# Side-chain swaps in a minibinder against an Armatimonadota PIN domain nuclease

The starting design is a 67-residue minibinder that lays its first and third helices against a PIN domain nuclease from Armatimonadota. Nothing here has been assayed: the structures and all effects on binding are computed.

Target (possibly one domain of a larger protein): MQRGRRRRPRYHWDTCCFIALMNREDTTDEIVLLALRQTFHDMLFGEVEVTTSAMLISELLIPDPDKATLERQLEACPYFDMVDTHQAVHRLAADIRKHCRDQGVAVPKTPDAIHIASAILARVDEMWTTDKGLIGLAERGVITEVPIVRPHVTQLKLDLWDWSGGLDV

Starting binder: MSASRLSVSELYDLLINFSFHPAEDNAELDRVYEEVRSMIEKNERVDSAEKSYFLKRLKELYERRRR

Computed backbone of the complex, before any changes:
Amino acid sequence: MQRGRRRRPRYHWDTCCFIALMNREDTTDEIVLLALRQTFHDMLFGEVEVTTSAMLISELLIPDPDKATLERQLEACPYFDMVDTHQAVHRLAADIRKHCRDQGVAVPKTPDAIHIASAILARVDEMWTTDKGLIGLAERGVITEVPIVRPHVTQLKLDLWDWSGGLDV
Amino acid sequence: MSASRLSVSELYDLLINFSFHPAEDNAELDRVYEEVRSMIEKNERVDSAEKSYFLKRLKELYERRRR
Repeated sequence: MQRGRRRRPRYHWDTCCFIALMNREDTTDEIVLLALRQTFHDMLFGEVEVTTSAMLISELLIPDPDKATLERQLEACPYFDMVDTHQAVHRLAADIRKHCRDQGVAVPKTPDAIHIASAILARVDEMWTTDKGLIGLAERGVITEVPIVRPHVTQLKLDLWDWSGGLDV
Repeated sequence: MSASRLSVSELYDLLINFSFHPAEDNAELDRVYEEVRSMIEKNERVDSAEKSYFLKRLKELYERRRR
């Protein structure tokens, strides 16, 4: 009953989100990294849902056997879902690319369009990416079927932890 | 140990890494759990309420795996 009054947020992560989460590169924005880590943790506890494209397997998981444990944990998590790259996903991705071309703007590369199509078909609340070009398409109203945004902190009880100052006292 | 100054972000990462740690038996899992628990308890950057939050979450992850 109370659970029915509050929907669990659902976010689609493109591949860059997983790369940033698992990579310790010094160039990753600390606010983005906090958002990804907190949200992944919250997914493990059933407070959010995360989706991605099944392309993650070929792009990240299987080519790198050191990530076999990550794959097993994601498969075991009932709050994580991979959107199969069925023909409907490919057709929607093609429609997205044609629309961008018809609007005279930068056309998303096929993997990006598949992520956007997957997010739309999974009915997510937001798609998360660090790709400024994709974020810009949504901000300018070129892609309207799903918000496309940078990773951001979403937990209410951590709103008091201002990442710009309070976390590094 | 250098882990006494972990930020909130790094504490989340610590829990995620614990969740994925490839322990082959319960003895190894118990040892890793105790190490991570000690890191959180000794942390000097977060207050006692925050420590309680992360310790509770760590214990829940541990109990899921120990079965």

On binder helix 1, S9, Y12, D13 and I16 surround target R37, while F20 reaches target F40, L70 and Q73. Helix 3 covers target H41 and F45, with R57 paired to target E47. Every swap below is in the binder and is made on the working design, the best so far.

## I16M/R57K

Binder I16 rests against target R37 and F40. R57 lies across target H41 and F45 and forms a salt bridge with E47. The pair is predicted to be very damaging.

K57 keeps those partners, whereas M16 trades target R37 for L21. That points toward the flexible methionine fitting poorly, though neither swap is isolated.

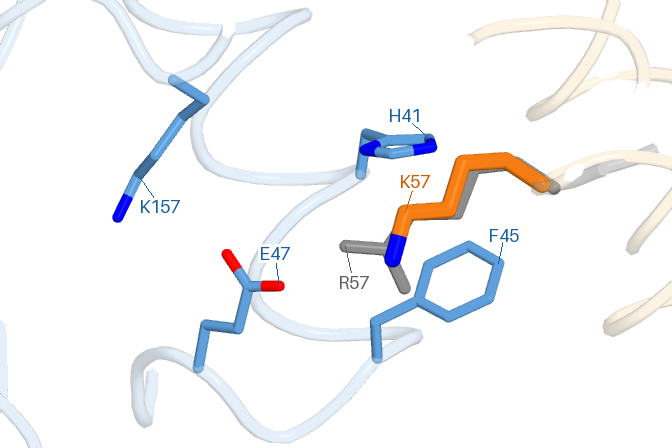
R57K beside target H41, F45, E47 and K157, with the old side chain gray, the new one orange and target residues blue. Here and below, any dashes link polar atoms that lie close in one sampled model; the text goes by what most predictions agree on, which may be fewer bonds.

## D13R/E50N

Binder D13 makes a salt bridge with target R37, and E50 touches target W161. This design ranks about level with the start, which stays the working design.

The pose shifts, leaving R13 against target R24 and R37 and N50 only grazing target L160. Contact along the arginine's long chain may offset the repulsion, or the salt bridge may have contributed little.

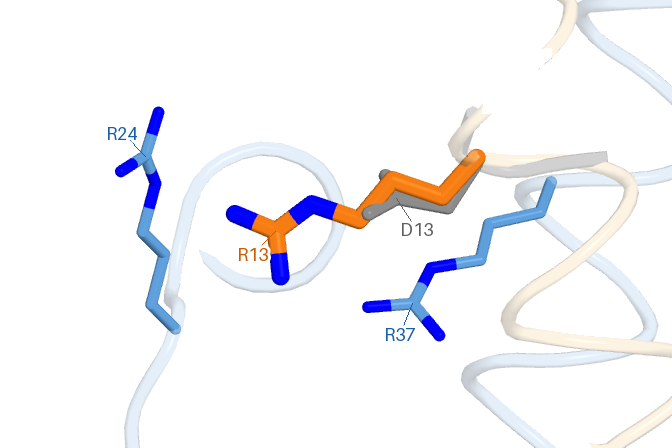
D13R with target R24 and R37.

## Y12F/I16F

Binder Y12 nestles among target L34, R37, Q38, H41 and L158, with I16 one turn along. Predicted binding is far weaker.

No reliable placement emerges. Losing the tyrosine hydroxyl could matter, as could forcing a ring into the isoleucine's space.

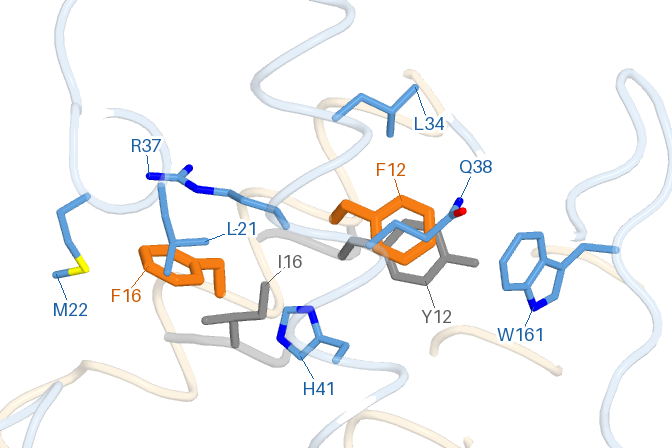
Y12F/I16F with nearby target residues, including L34, R37, Q38 and H41.

## Y12L/I16V

The same two binder residues, both touching target R37, now become smaller. The design ranks much worse.

The binder shifts. L12 gains target W161 but loses L34 and L158, V16 loses target F40, and binder S9 gives up its hydrogen bond to target R37. Despite new hydrogen bonds elsewhere, the smaller side chains probably leave this surface underfilled.

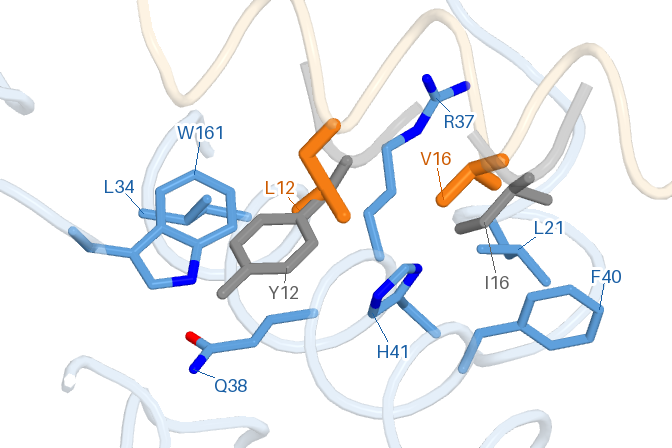
Y12L/I16V among target L34, R37, Q38, F40, H41 and W161.

## S9D/Y12L

Binder S9 touches target L34 and hydrogen-bonds to R37, both also neighbors of binder Y12. These swaps are predicted to diminish binding sharply.

The binding mode is uncertain. An aspartate might seem a good partner for target R37, but it does not rescue a design lacking the Y12 ring.

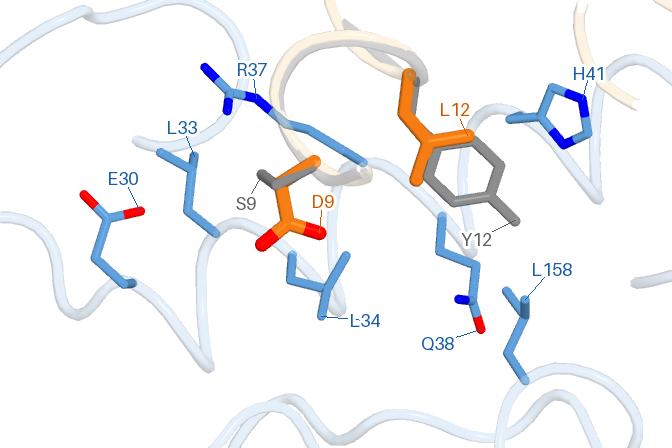
S9D/Y12L laid onto the earlier pose, near target L33, L34, R37 and H41.

## V8I/L61A

Binder V8 just brushes target L34, while L61 sits against target F45. Predicted binding is weaker.

I8 reaches target W163, but A61 hardly reaches F45, and binder Y53 loses target H41. Uncovering the hydrophobic F45 ring plausibly costs more than the isoleucine adds.

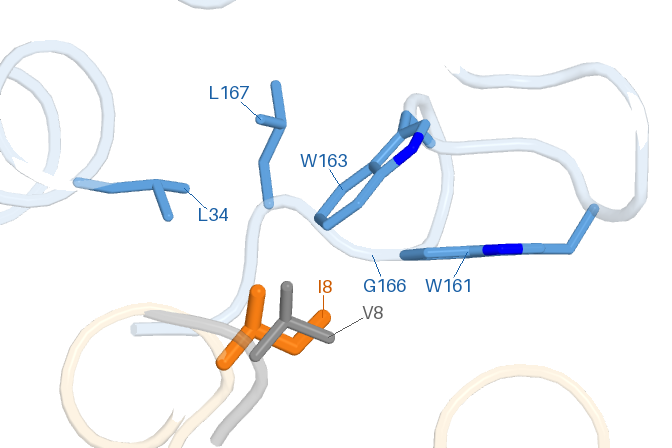
V8I with target L34, W161 and W163.

## S9Q/Y12P

Binder S9 and Y12 both contact target L34 and R37. Replacing them with glutamine and proline is predicted to be severely damaging.

The complex cannot be placed with confidence. Proline removes the ring and a backbone hydrogen-bond donor, so it likely distorts helix 1.

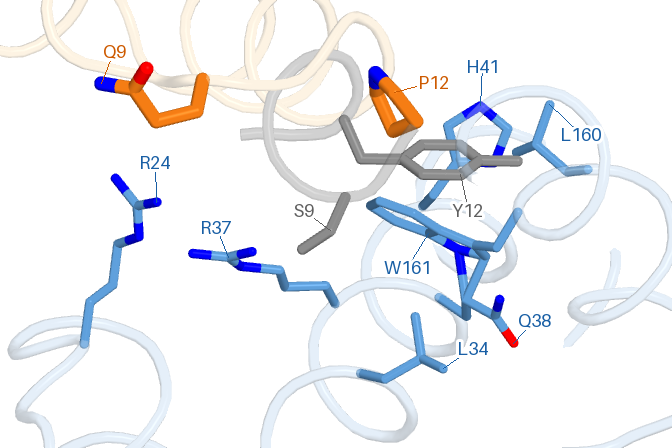
S9Q/Y12P near target L34, R37, Q38 and H41.

## V8Y/R64K

Binder V8 lies at the edge of target L34, and R64 hydrogen-bonds to the backbone of target L44. This combination ranks far worse.

Y8 makes fuller contact with L34, but K64 loses the hydrogen bond and binder E50 leaves target W161. The tyrosine may be too bulky here, although the contacts do not clearly explain so large a drop.

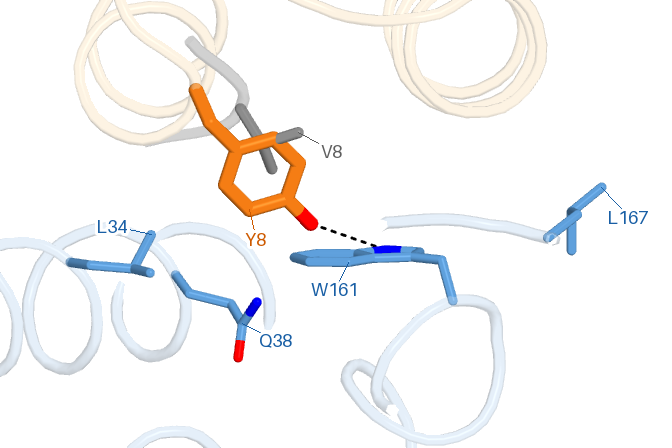
V8Y with target L34, Q38, W161 and L167.

## Y53T/F54V

Binder Y53 leans on target H41 and K157, and F54 skims target W161. Binding is predicted to be much weaker.

No dependable pose is found. Two rings give way to β-branched residues that favor helices less, which could both shrink the interface and unsettle helix 3.

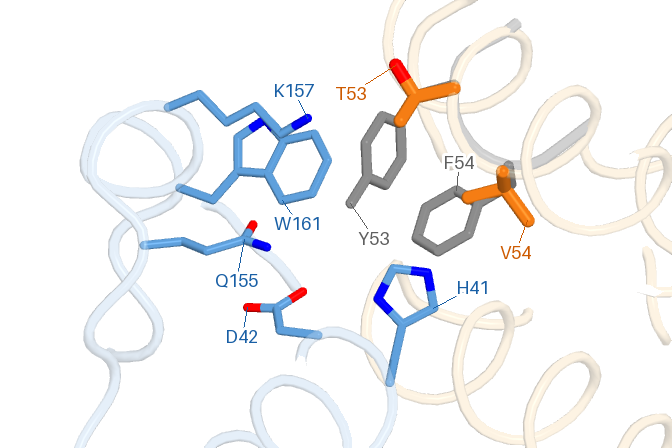
Y53T/F54V laid onto the earlier pose, near target H41, K157 and W161.

## D13W/E50N

Binder D13 again gives up its salt bridge with target R37, and E50, next to target W161, becomes asparagine. The pair is predicted to boost binding and becomes the working design.

W13 keeps contact with target R37 and extends to L21 and M22, while N50 only grazes W161. Since D13R/E50N differs only at position 13 and brought no gain, the tryptophan looks responsible. Its broad ring can likely cover hydrophobic surface that aspartate cannot reach.

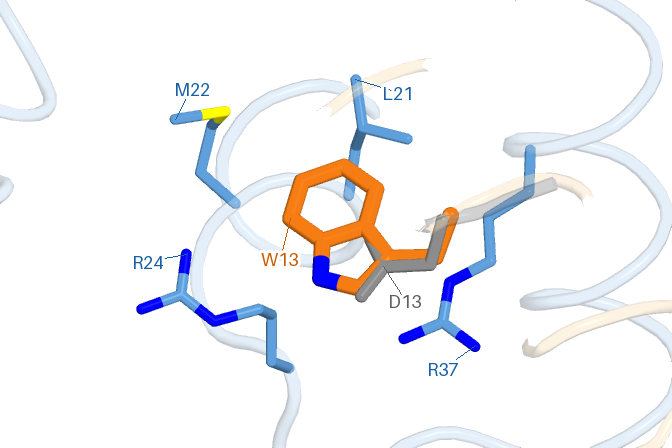
D13W with target L21, M22, R24 and R37.

## D47S/R57G

Binder D47, in a loop, lightly touches target S164, and R57 spans target H41, F45 and E47. The result ranks far below the working design.

There is no trustworthy pose to inspect. Glycine removes the whole side chain and tends to loosen helices, making R57G the likelier cause.

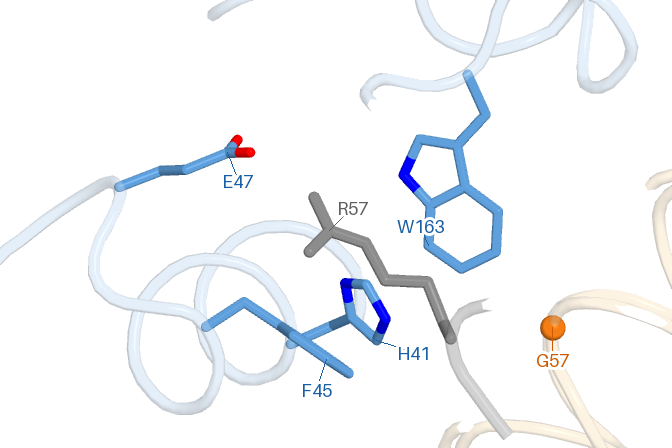
R57G with target H41, F45, E47 and W163.

## S4T/S7V

Neither binder S4, in the opening loop, nor S7, in helix 1, has a consistent target contact. The swaps are predicted to be advantageous, and both join D13W/E50N in the working design.

T4 and V7 also make no lasting contact, but the pose shifts. Binder R5 now meets target E30 and L34, and binder L6 meets E30, while binder S9 leaves L34's side chain and L15 leaves target H41. The benefit seems indirect, perhaps from reseating the start of helix 1.

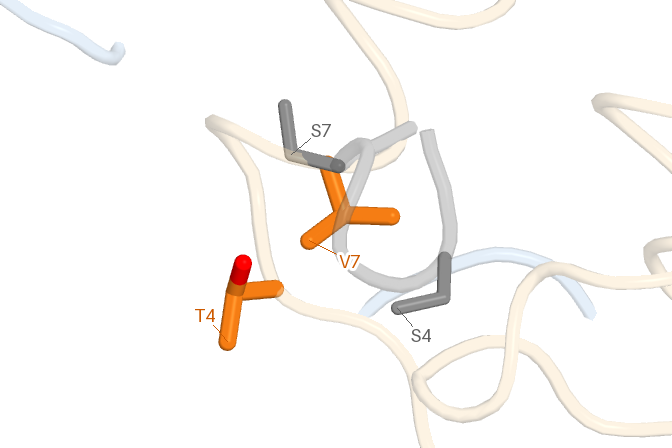
S4T/S7V with the old binder laid onto the new pose and no target residue close enough to draw.

## F20M/R57K

Binder F20 now contacts target F40, L44 and Q73, with a backbone hydrogen bond to Q73. R57 still pairs with target E47. Both swaps together are predicted to be tolerated, with no real gain, so neither is kept.

M20 lies against target L70 and Q73. K57 holds target H41 and F45 but loses the salt bridge, suggesting that this bond is dispensable. It also strengthens the case against I16M in the first design, though the background differs.

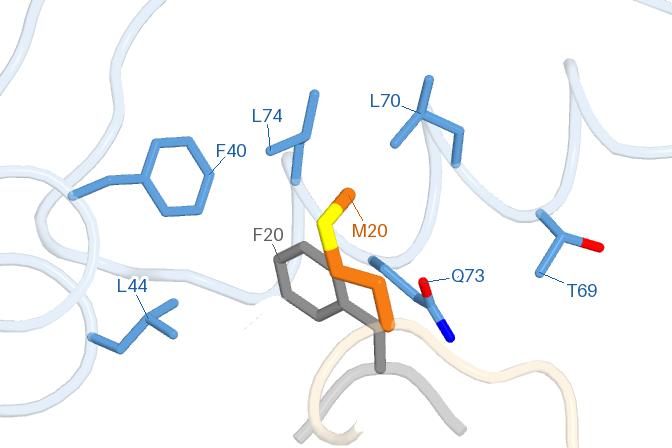
F20M with target F40, L44, L70 and Q73.

## R5E/R57V

Binder R5 lies along target E30, I31 and L34, with a salt bridge to E30. R57 covers target H41 and F45. Predicted binding becomes far weaker.

No convincing complex forms. E5 would face the like-charged target E30, and valine probably lacks the reach of arginine or lysine at 57.

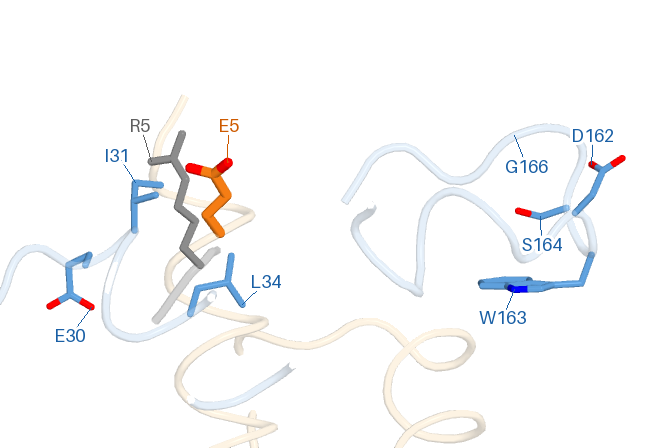
R5E near target E30, I31, L34 and D162.

## Y12H/R64Q

Binder Y12 now hydrogen-bonds to target Q38 while contacting L34, R37 and H41. R64 holds the target L44 backbone and touches F45. The design ranks much worse.

In a shifted pose, H12 hydrogen-bonds to target H41 instead and loses L34, while Q64 makes no persistent contact. The smaller, more polar ring may fill the tyrosine's site poorly, but position 64 could share the blame.

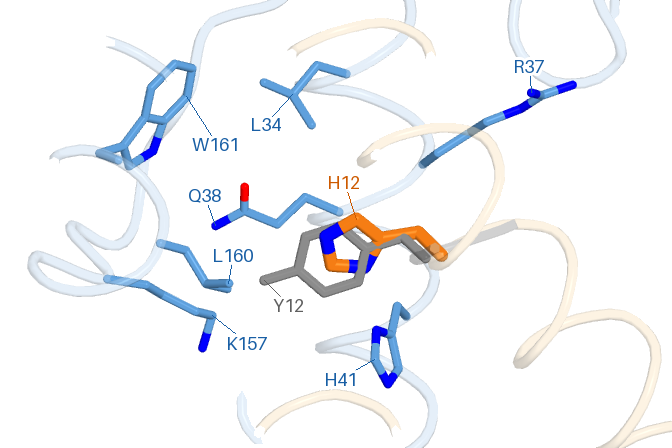
Y12H among target L34, R37, Q38 and H41.

## F20M/R64M

Binder F20 sits by target F40, L44 and Q73, and R64 by target L44 and F45. Predicted binding is essentially unchanged, and the working design stands.

M20 touches target T69, L70 and Q73. M64 drops the hydrogen bond but keeps F45, which neither K64 nor Q64 engaged. Covering that ring may therefore be enough at this position.

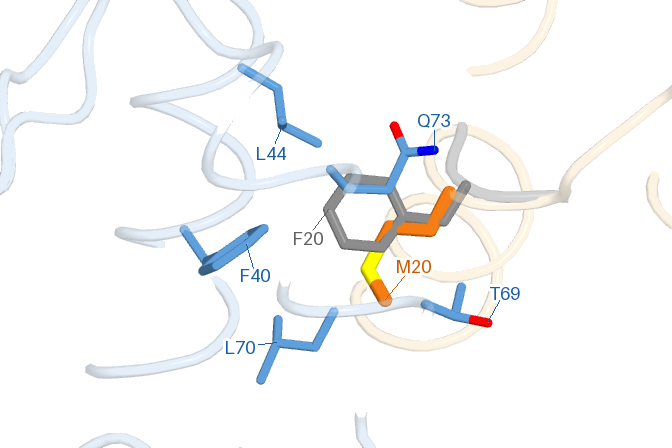
F20M with target F40, L44, T69, L70 and Q73.

## What this target wants from a binder

The best design overall is S4T/S7V/D13W/E50N, which ranks better than the start and has a confidently predicted interface.

Final binder: MSATRLVVSELYWLLINFSFHPAEDNAELDRVYEEVRSMIEKNERVDSANKSYFLKRLKELYERRRR

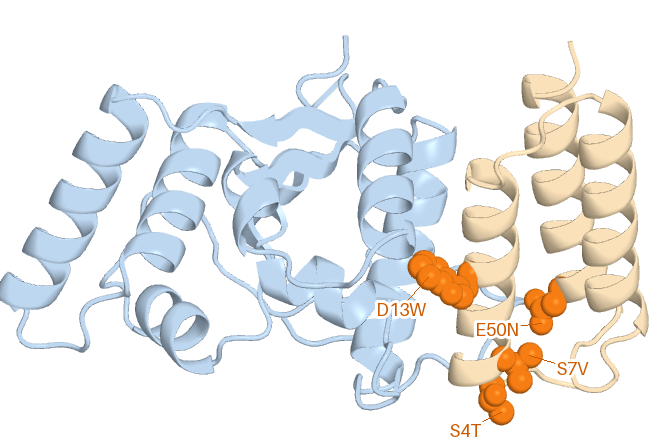
The final complex, with the target pale blue, the binder pale orange and side chains that differ from the start as orange spheres.

On helix 1, the predictions favor tyrosine at 12 among target L34, R37, Q38 and H41, and isoleucine at 16 against target R37 and F40. Every design altering either ranks far worse, though always with a second swap present. The best-supported gain is tryptophan at 13, reaching target L21 and M22. Position 20 accepts phenylalanine or methionine, and arginine at 5 complements target E30.

On helix 3, they favor covering target H41 and F45 with long side chains: arginine or lysine at 57, leucine at 61, and arginine or methionine at 64, with E60 alongside. Hydrophobic coverage there appears to matter more than any single polar bond.

Swaps to avoid on this paired evidence include proline within helix 1, tyrosine at 8, an acid at 5, short side chains at 57 or 61, and removing both rings at 53 and 54. Residues just outside the interface, such as binder 4 and 7, are worth exploring because they can change the predicted pose.